# Minibinder mutations against a DUF427 domain-containing protein

The target is a DUF427 domain-containing protein from Actinomycetota.

Target sequence: MSNTIELKTHEGLVKVLIGAVVIAESESAIQLLEGNLPACFYFPPGDVSSDLLTASTAVTHCPYKGNARYWHVTVDGVTHEDIVWAYDSPILSVSPIAGYMSFYNNRVQVVGLSK

Starting binder: SRLAEALANVEALSEEKLAKLSPELRELREKAVARLREAVANGEEDEGAIGLAMILYYVVHPHPGSEDFLSPDSPAARDEVQKFLN

Predicted starting complex, target first:
């Protein structure tokens, strides 16, 4: 089953923050690894603060994962556009991330990771 | 094959997108594509080759999560392409 994209269940609590505001918190995040690129973490949607999210009209296509849709996050009156994405119907090889939400590592703080 | 499909995505990239690549990455891309074509012709399917084809697509076609690390002048992409060619 080995391929270029690898999924690993993360052990432990992970939080995602913008400033001092926690926007996601999970013990069930999935790490997605693409070769030597830094891990991208996918969160169960129930562990994301949905009251801070607004659906976006943006959609992108990745030939290796499928179609992504996006959300904005509003924190302290500031809207961070298209900062959250998810693949609702991902390609079979990455099916465990279906509906899971991910965040741009350079626009959020991720706490609880071991590097 | 999976490699052939990944290579097809790379070969379908428009000249407009390819023009964004740094001269160094563009030259390395040309060598890498030639090597990937040989692998496809020989029926080879290697995960490293597929991963390289994915990187060559991502540097000019951003998707969520990759654009933090891969860009048309990306040192990381250059390093991965060079490793493949060595």
């Amino acid at each position: 089953m080995s391929n270029t994209i690898e999924l690993k269940t993360h052990e432990g609590l992970v939080k995602v923050l913008i400033g001092a505001v926690v926007i996601a918190e999970s013990e069930s995040a999935i790490q997605l690894l693409e070769g030597n690129l830094p891990a991208c973490f996918y969160f169960p949607p129930g562990d994301v603060s949905s009251d801070l999210l607004t659906a976006s009209t943006a959609v992108t296509h990745c030939p290796y994962k499928g179609n992504a849709r996006y959300w904005h996050v509003t924190v302290d009156g500031v809207t961070h556009e298209d900062i959250v994405w998810a693949y609702d119907s991902p390609i079979l090889s990455v099916s465990p991330i279906a509906g899971y939400m991910s965040f741009y590592n350079n626009r959020v703080q991720v706490v609880g990771l071991s590097k | 094959s999976r490699l052939a499909e990944a290579l097809a995505n790379v070969e379908a990239l428009s000249e407009e997108k390819l023009a964004k690549l740094s001269p160094e990455l563009r030259e390395l891309r040309e060598k890498a594509v030639a090597r990937l074509r040989e692998a496809v012709a020989n029926g080879e399917e290697d995960e490293g080759a597929i991963g390289l084809a994915m990187i060559l697509y991502y540097v000019v076609h951003p998707h969520p999560g990759s654009e933090d690390f891969l860009s048309p002048d990306s040192p990381a992409a250059r390093d991965e392409v060079q490793k493949f060619l060595n």

All structures and outcomes here rest on comparing computer predictions, not on measurement.

## 1. A6->S/H63->Q

In the starting binder, A6 on helix 1 rests against target Y64, while loop residue H63 touches target C62 and hydrogen-bonds to K65. The variant is a better predicted binder and becomes the template for further mutations.

S6 keeps the contact with target Y64 and adds a hydrogen bond. Q63 stays against target C62 but bonds to the H61 backbone instead of K65, and binder D68 loses its packing against target N106. Either new bond could explain the gain.

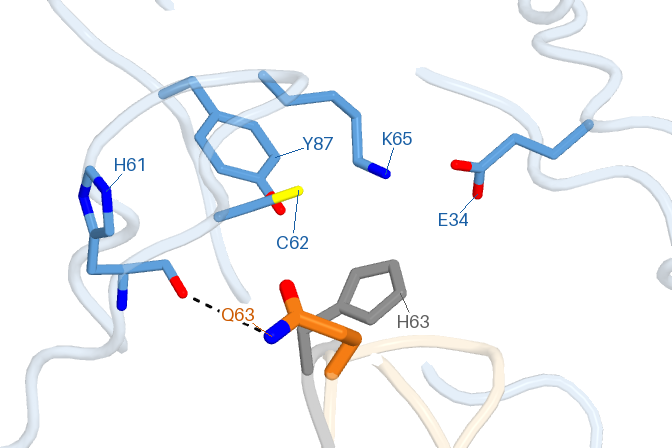
Binder H63->Q, with the old side chain gray, the new one orange, and target E34, H61, C62, K65 and Y87 blue. Only one of the repeated predictions is pictured each time, with dashes for its possible hydrogen bonds; the description keeps to bonds found in a majority of the models.

## 2. E47->L/Y58->M

On binder helix 4, E47 contacts target S2 and N3 and hydrogen-bonds to T4. Binder Y58 sits among target E34, L37, C62 and Y64, bonding to E34 and K65. The result is a far poorer predicted binder and is dropped.

No reliable bound arrangement emerges. Both mutations remove hydrogen-bonding groups, and the well-connected tyrosine is plausibly the greater loss.

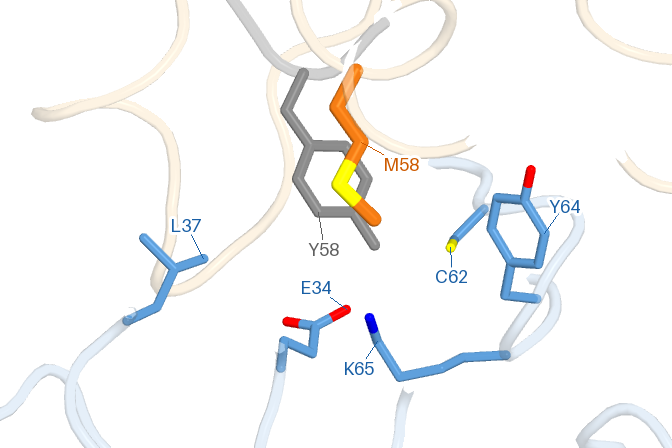
Binder Y58->M with target E34, L37, C62, Y64 and K65.

## 3. R2->E/E80->A

Binder R2 on helix 1 grazes target S2, N3 and T4, and E80 on helix 5 hydrogen-bonds to target N36. The variant is a comparable predicted binder, so the template stays.

E2 bonds to target S2, while A80 makes no lasting contact. The new bond may offset the lost one, or neither may matter much.

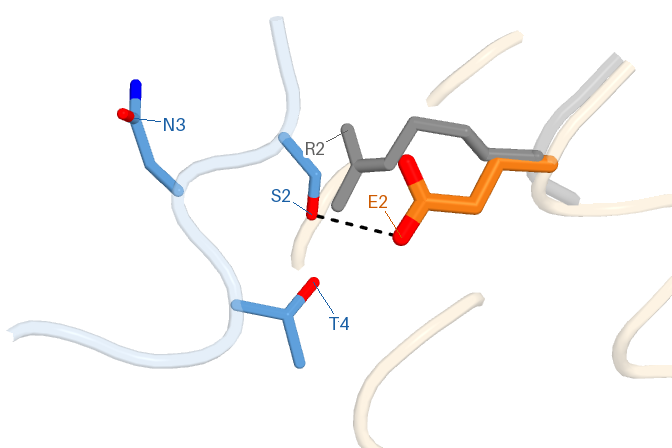
Binder R2->E with target S2, N3 and T4.

## 4. S6->T/E47->S

Binder S6 hydrogen-bonds to target Y64, and binder E47 to the backbone and side chain of target T4. Changing both gives a poorer predicted binder, which is not kept.

T6 touches target Y64 without bonding to it, although binder N9 picks up such a bond. S47 only brushes target S2 and T4, probably because serine lacks glutamate's reach. Either loss could be responsible.

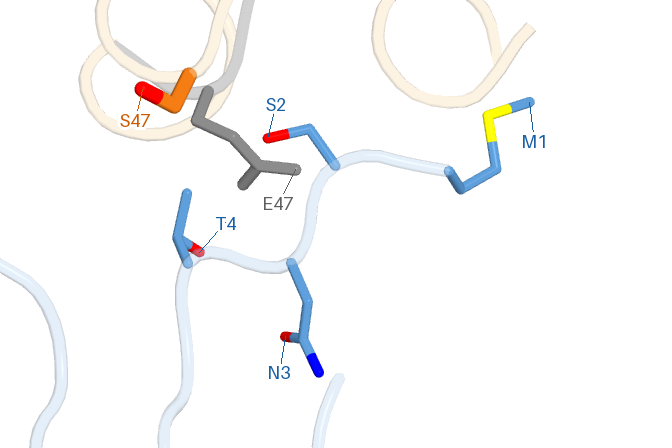
Binder E47->S with target M1, S2, N3 and T4.

## 5. R2->E/P64->F

Binder R2 lightly touches the target's N-terminus, while binder loop residue P64 nestles against target Y70 and W85. This variant is a much poorer predicted binder and is discarded.

The binder cannot be placed with confidence. Since R2->E is tolerated in variant 3, suspicion falls on P64->F. Proline's compact ring suits aromatic surfaces and restrains the loop, whereas phenylalanine needs more room.

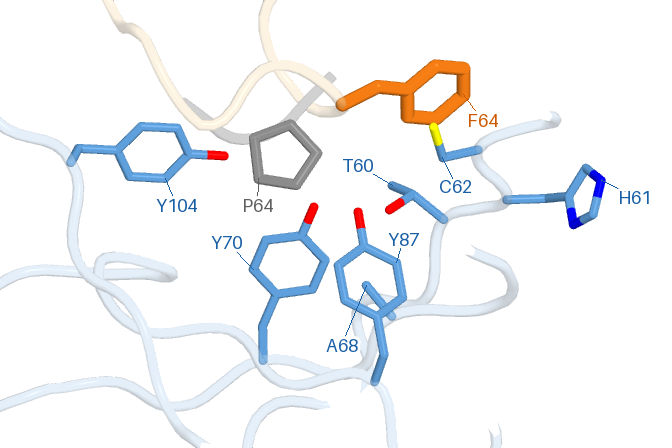
Binder P64->F with target T60, H61, C62, A68, Y70, Y87 and Y104.

## 6. R2->M/E67->L

Binder R2 has only glancing contacts, while binder loop residue E67 lies against target Y104 and hydrogen-bonds to it. As a predicted binder the variant is about equal to the template, which is retained.

M2 reaches target Y64, and both L67 and binder I55 meet target L37. The Y104 bond disappears, as do the contacts of binder M54 with target I5 and binder E80 with target N36. New hydrophobic packing may roughly balance these losses.

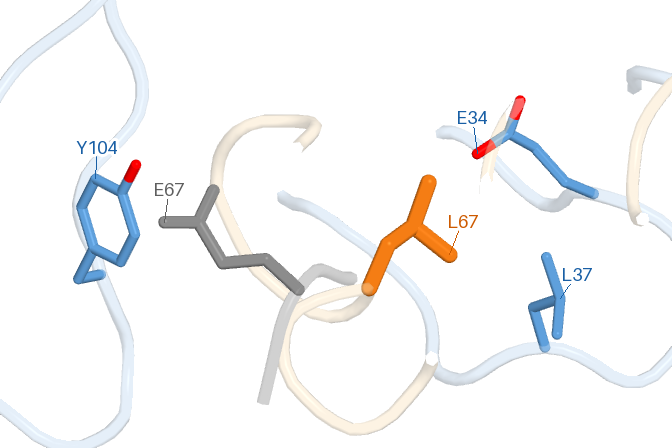
Binder E67->L with target E34, L37 and Y104.

## 7. M54->V/P64->F

M54 on binder helix 4 lies across target T4, I5 and Y64, and binder P64 sits against target Y70 and W85. The pair makes a far poorer predicted binder, and the template stands.

There is no dependable model of the complex. P64->F is shared with variant 5 and is again the likely cause, though the short, branched valine may also suit the helix poorly.

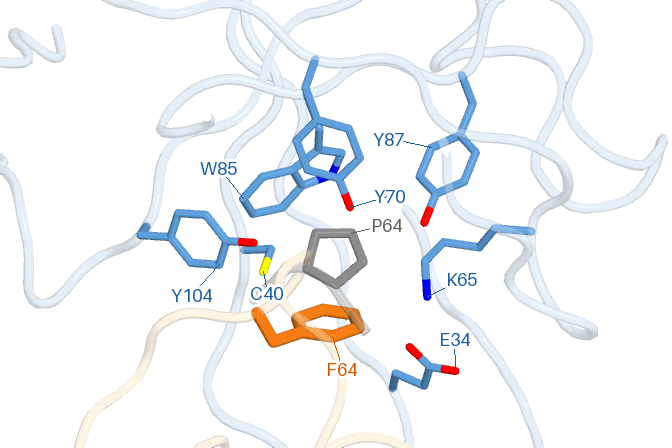
Binder P64->F with target E34, C40, K65, Y70, W85, Y87 and Y104.

## 8. R2->V/E47->Y

Both binder positions face target S2, N3 and T4, with R2 skimming them and E47 hydrogen-bonding to T4. The variant is a poorer predicted binder and is set aside.

V2 has no stable contact. Y47 covers the same target residues but forms no hydrogen bonds, suggesting that an aromatic ring gains little on this polar stretch. A cost from V2 cannot be excluded.

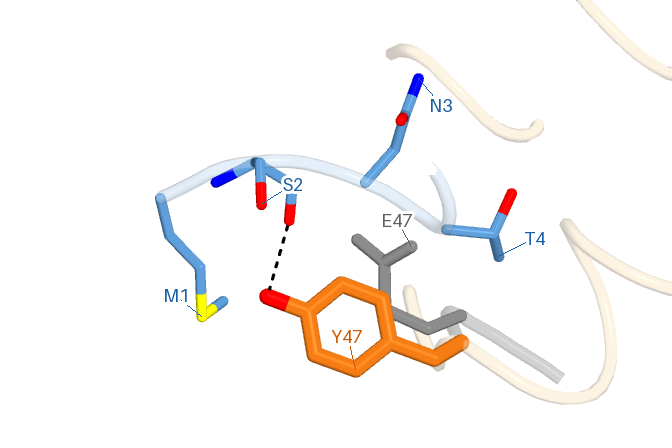
Binder E47->Y with target M1, S2, N3 and T4.

## 9. I50->V/P64->S

I50 on binder helix 4 just reaches target T4, and binder P64 leans on target Y70 and W85. A much poorer predicted binder results, and neither mutation is kept.

Its placement on the target is uncertain. Both small and large replacements for P64 now accompany a steep decline, which points to a need for proline's particular shape or rigidity.

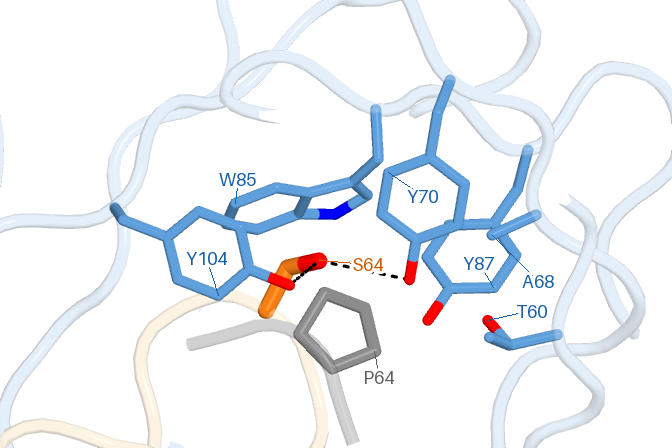
Binder P64->S with target T60, A68, Y70, W85, Y87 and Y104.

## 10. M54->L/E67->P

Binder M54 contacts target T4, I5 and Y64, and binder E67 bonds to target Y104. The variant is a far poorer predicted binder, leaving the template unchanged.

No trustworthy complex is predicted. Proline cannot reproduce the side-chain bond to target Y104 and may distort the loop, but its effect cannot be separated from that of leucine.

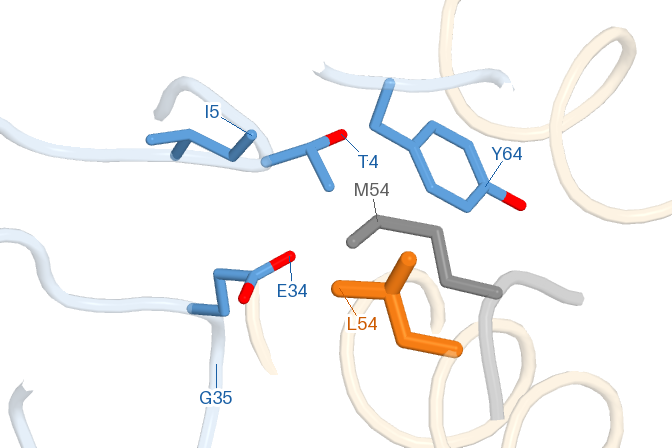
Binder M54->L with target T4, I5, E34, G35 and Y64.

## 11. E45->D/Q63->H

Binder loop residue E45 has no persistent target contact, while binder Q63 touches target C62 and bonds to the H61 backbone. This yields a poorer predicted binder, so both original residues stay.

D45 also remains clear of the target, and H63 touches target C62 without a hydrogen bond. Together with variant 1, this suggests that glutamine's flexible amide is better placed to reach the target backbone.

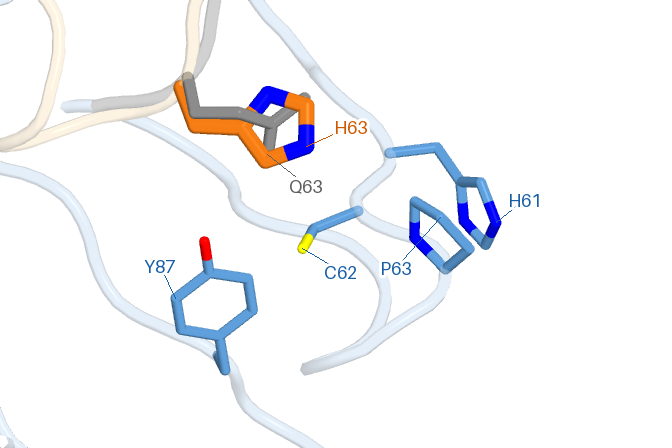
Binder Q63->H with target H61, C62, P63 and Y87.

## 12. F69->W/E80->R

Binder loop residue F69 covers target L37 and P38, and binder E80 bonds to target N36. The variant is a poorer predicted binder and is not carried forward.

W69 covers the same patch, while R80 lies against target N36 and bonds to its backbone. These contacts do not explain the decline.

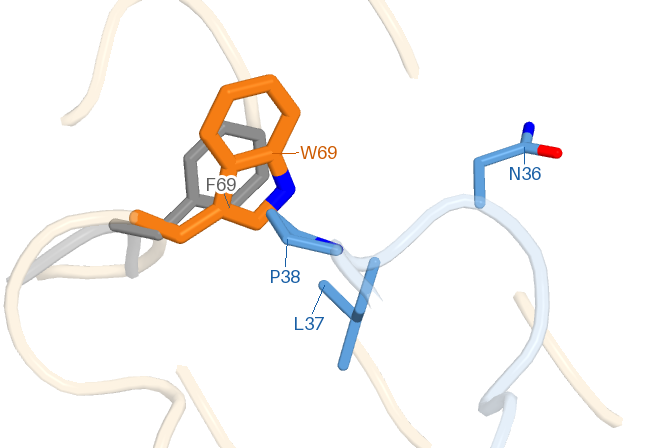
Binder F69->W with target N36, L37 and P38.

## 13. Y57->F/G65->M

Y57 on binder helix 4 rests on target P63, and binder loop residue G65 grazes target C40, W85 and Y104. The mutations produce a poorer predicted binder and are dropped.

F57 keeps the contact with target P63, while M65 makes only faint contacts despite its size. Binder H61 gains a bond to the backbone of target H61, and binder S6 loses its packing against target Y64. The loop may need glycine's flexibility, or the tyrosine hydroxyl may matter.

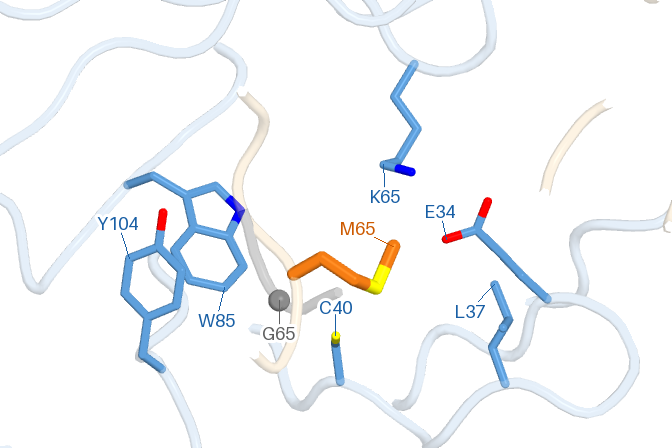
Binder G65->M with target E34, L37, C40, K65, W85 and Y104.

## 14. E47->S/I50->V

Binder E47 hydrogen-bonds to target T4, which binder I50 only brushes. The variant is a similar predicted binder to the template and does not replace it.

S47 loses the bonds, while V50 settles against target T4. That packing may compensate, or the bonds may be dispensable. The result also points toward P64->S as the damaging mutation in variant 9.

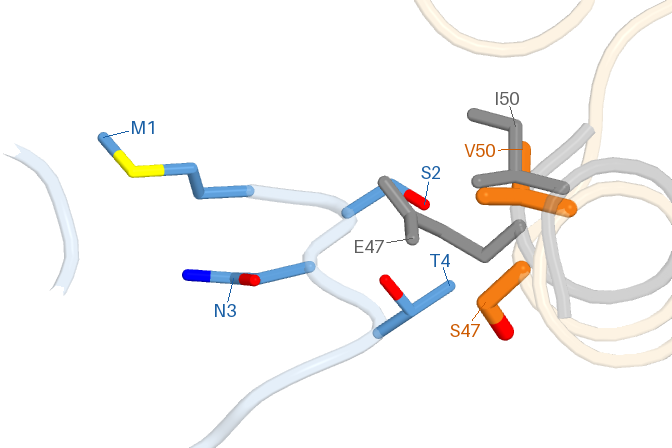
Binder E47->S/I50->V with target M1, S2, N3 and T4.

## 15. A53->M/F69->Y

A53 on binder helix 4 has marginal contact with target Y64, and binder F69 lies over target L37 and P38. The outcome is a poorer predicted binder, and the template holds.

Both new residues keep the old contacts, so no cause is evident. Read alongside variant 12, this hints that the nonpolar patch prefers a ring without polar groups, though neither variant isolates position 69.

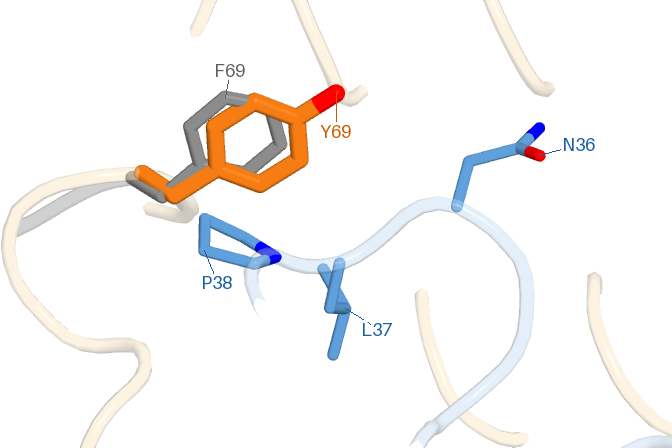
Binder F69->Y with target N36, L37 and P38.

## 16. Y58->N/E67->D

Binder Y58 bonds to target E34 and K65 while fitting against L37, C62 and Y64. Binder E67 bonds to target Y104. Shortening both gives a far poorer predicted binder, which is discarded.

No convincing bound position is found. As in variant 2, losing Y58 is the likely cause, since asparagine can hydrogen-bond but lacks the ring's reach and surface.

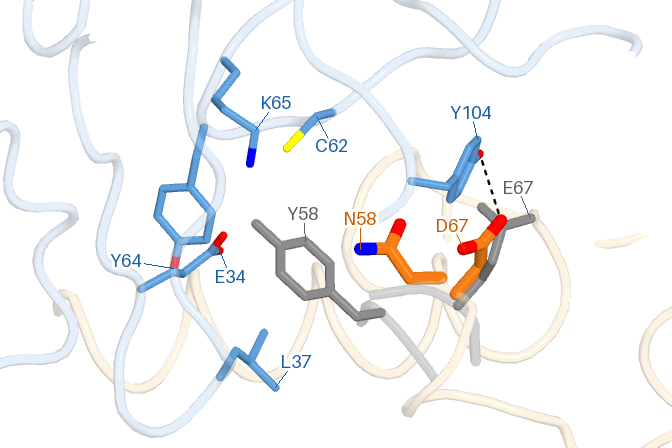
Binder Y58->N/E67->D with target E34, L37, C62, Y64, K65 and Y104.

## 17. M54->R/E67->D

Binder M54 spans target T4, I5 and Y64, and binder E67 bonds to target Y104. This variant is a far better predicted binder and becomes the template.

R54 retains only the contact with target Y64, and D67 preserves both packing and bonding to target Y104. Binder N9 gains a bond to target Y64, while binder Y58 loses its bond to target K65. Arginine's charge may complement nearby target E34, although no salt bridge appears here and neither mutation is tested alone. The tolerance of D67 further implicates Y58->N in variant 16.

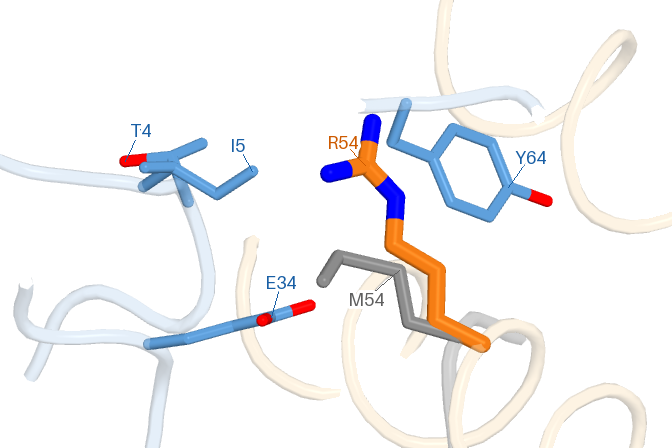
Binder M54->R with target T4, I5, E34 and Y64.

## 18. I50->L/F84->P

In the new template, neither I50 on helix 4 nor F84 on helix 5 consistently touches the target. The variant is a better predicted binder, and both mutations are kept.

L50 and P84 also lack stable contacts, but the interface shifts. Binder R54 forms a salt bridge with target E34, binder Y57 bonds to the target H61 backbone, and binder Y58 regains its bond to target K65. Binder N9 lets go of target P63 and Y64. The benefit is presumably indirect, perhaps through altered helix packing.

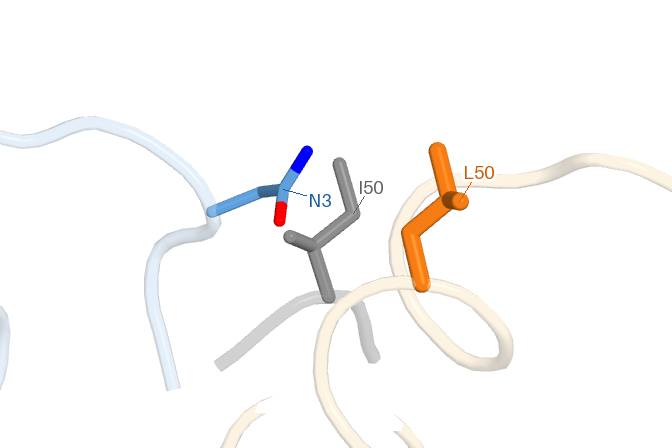
Binder I50->L with target N3.

## What the predictions favor

Variant 18 is the best design overall and a far better predicted binder than the start. It carries A6->S/I50->L/M54->R/H63->Q/E67->D/F84->P.

Final binder: SRLAESLANVEALSEEKLAKLSPELRELREKAVARLREAVANGEEDEGALGLARILYYVVHPQPGSDDFLSPDSPAARDEVQKPLN

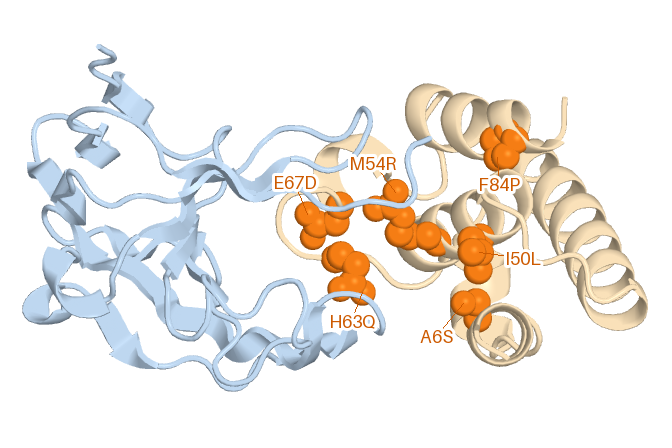
The whole final complex, with the target pale blue, the binder pale orange, and side chains that differ from the start as orange spheres.

The predictions favor two binder anchors. Tyrosine at 58 combines ring packing against target L37, C62 and Y64 with hydrogen bonds to E34 and K65. Proline at 64 fits against target Y70 and W85. Every variant replacing either is a far poorer predicted binder, though each also carries a second mutation.

Around these anchors, the favored side chains are mostly polar: serine at 6 for target Y64, arginine at 54 for target E34 and Y64, tyrosine at 57 and glutamine at 63 for the target H61 backbone, and aspartate at 67 for target Y104. In the final model, binder D68 also bonds to target N106 and forms a salt bridge with R107, while binder E80 bonds to target N36. Binder F69 and L70 give nonpolar cover to target L37, with F69 extending over P38.

Beyond keeping both anchors, the predictions suggest avoiding proline at 67, valine or leucine at 54, methionine at 65, and larger or more polar rings at 69, all on the evidence of paired mutations. Changes at binder positions 2 and 47, facing the target's N-terminus, bring no predicted gain, and the final design has no firm contact with that stretch.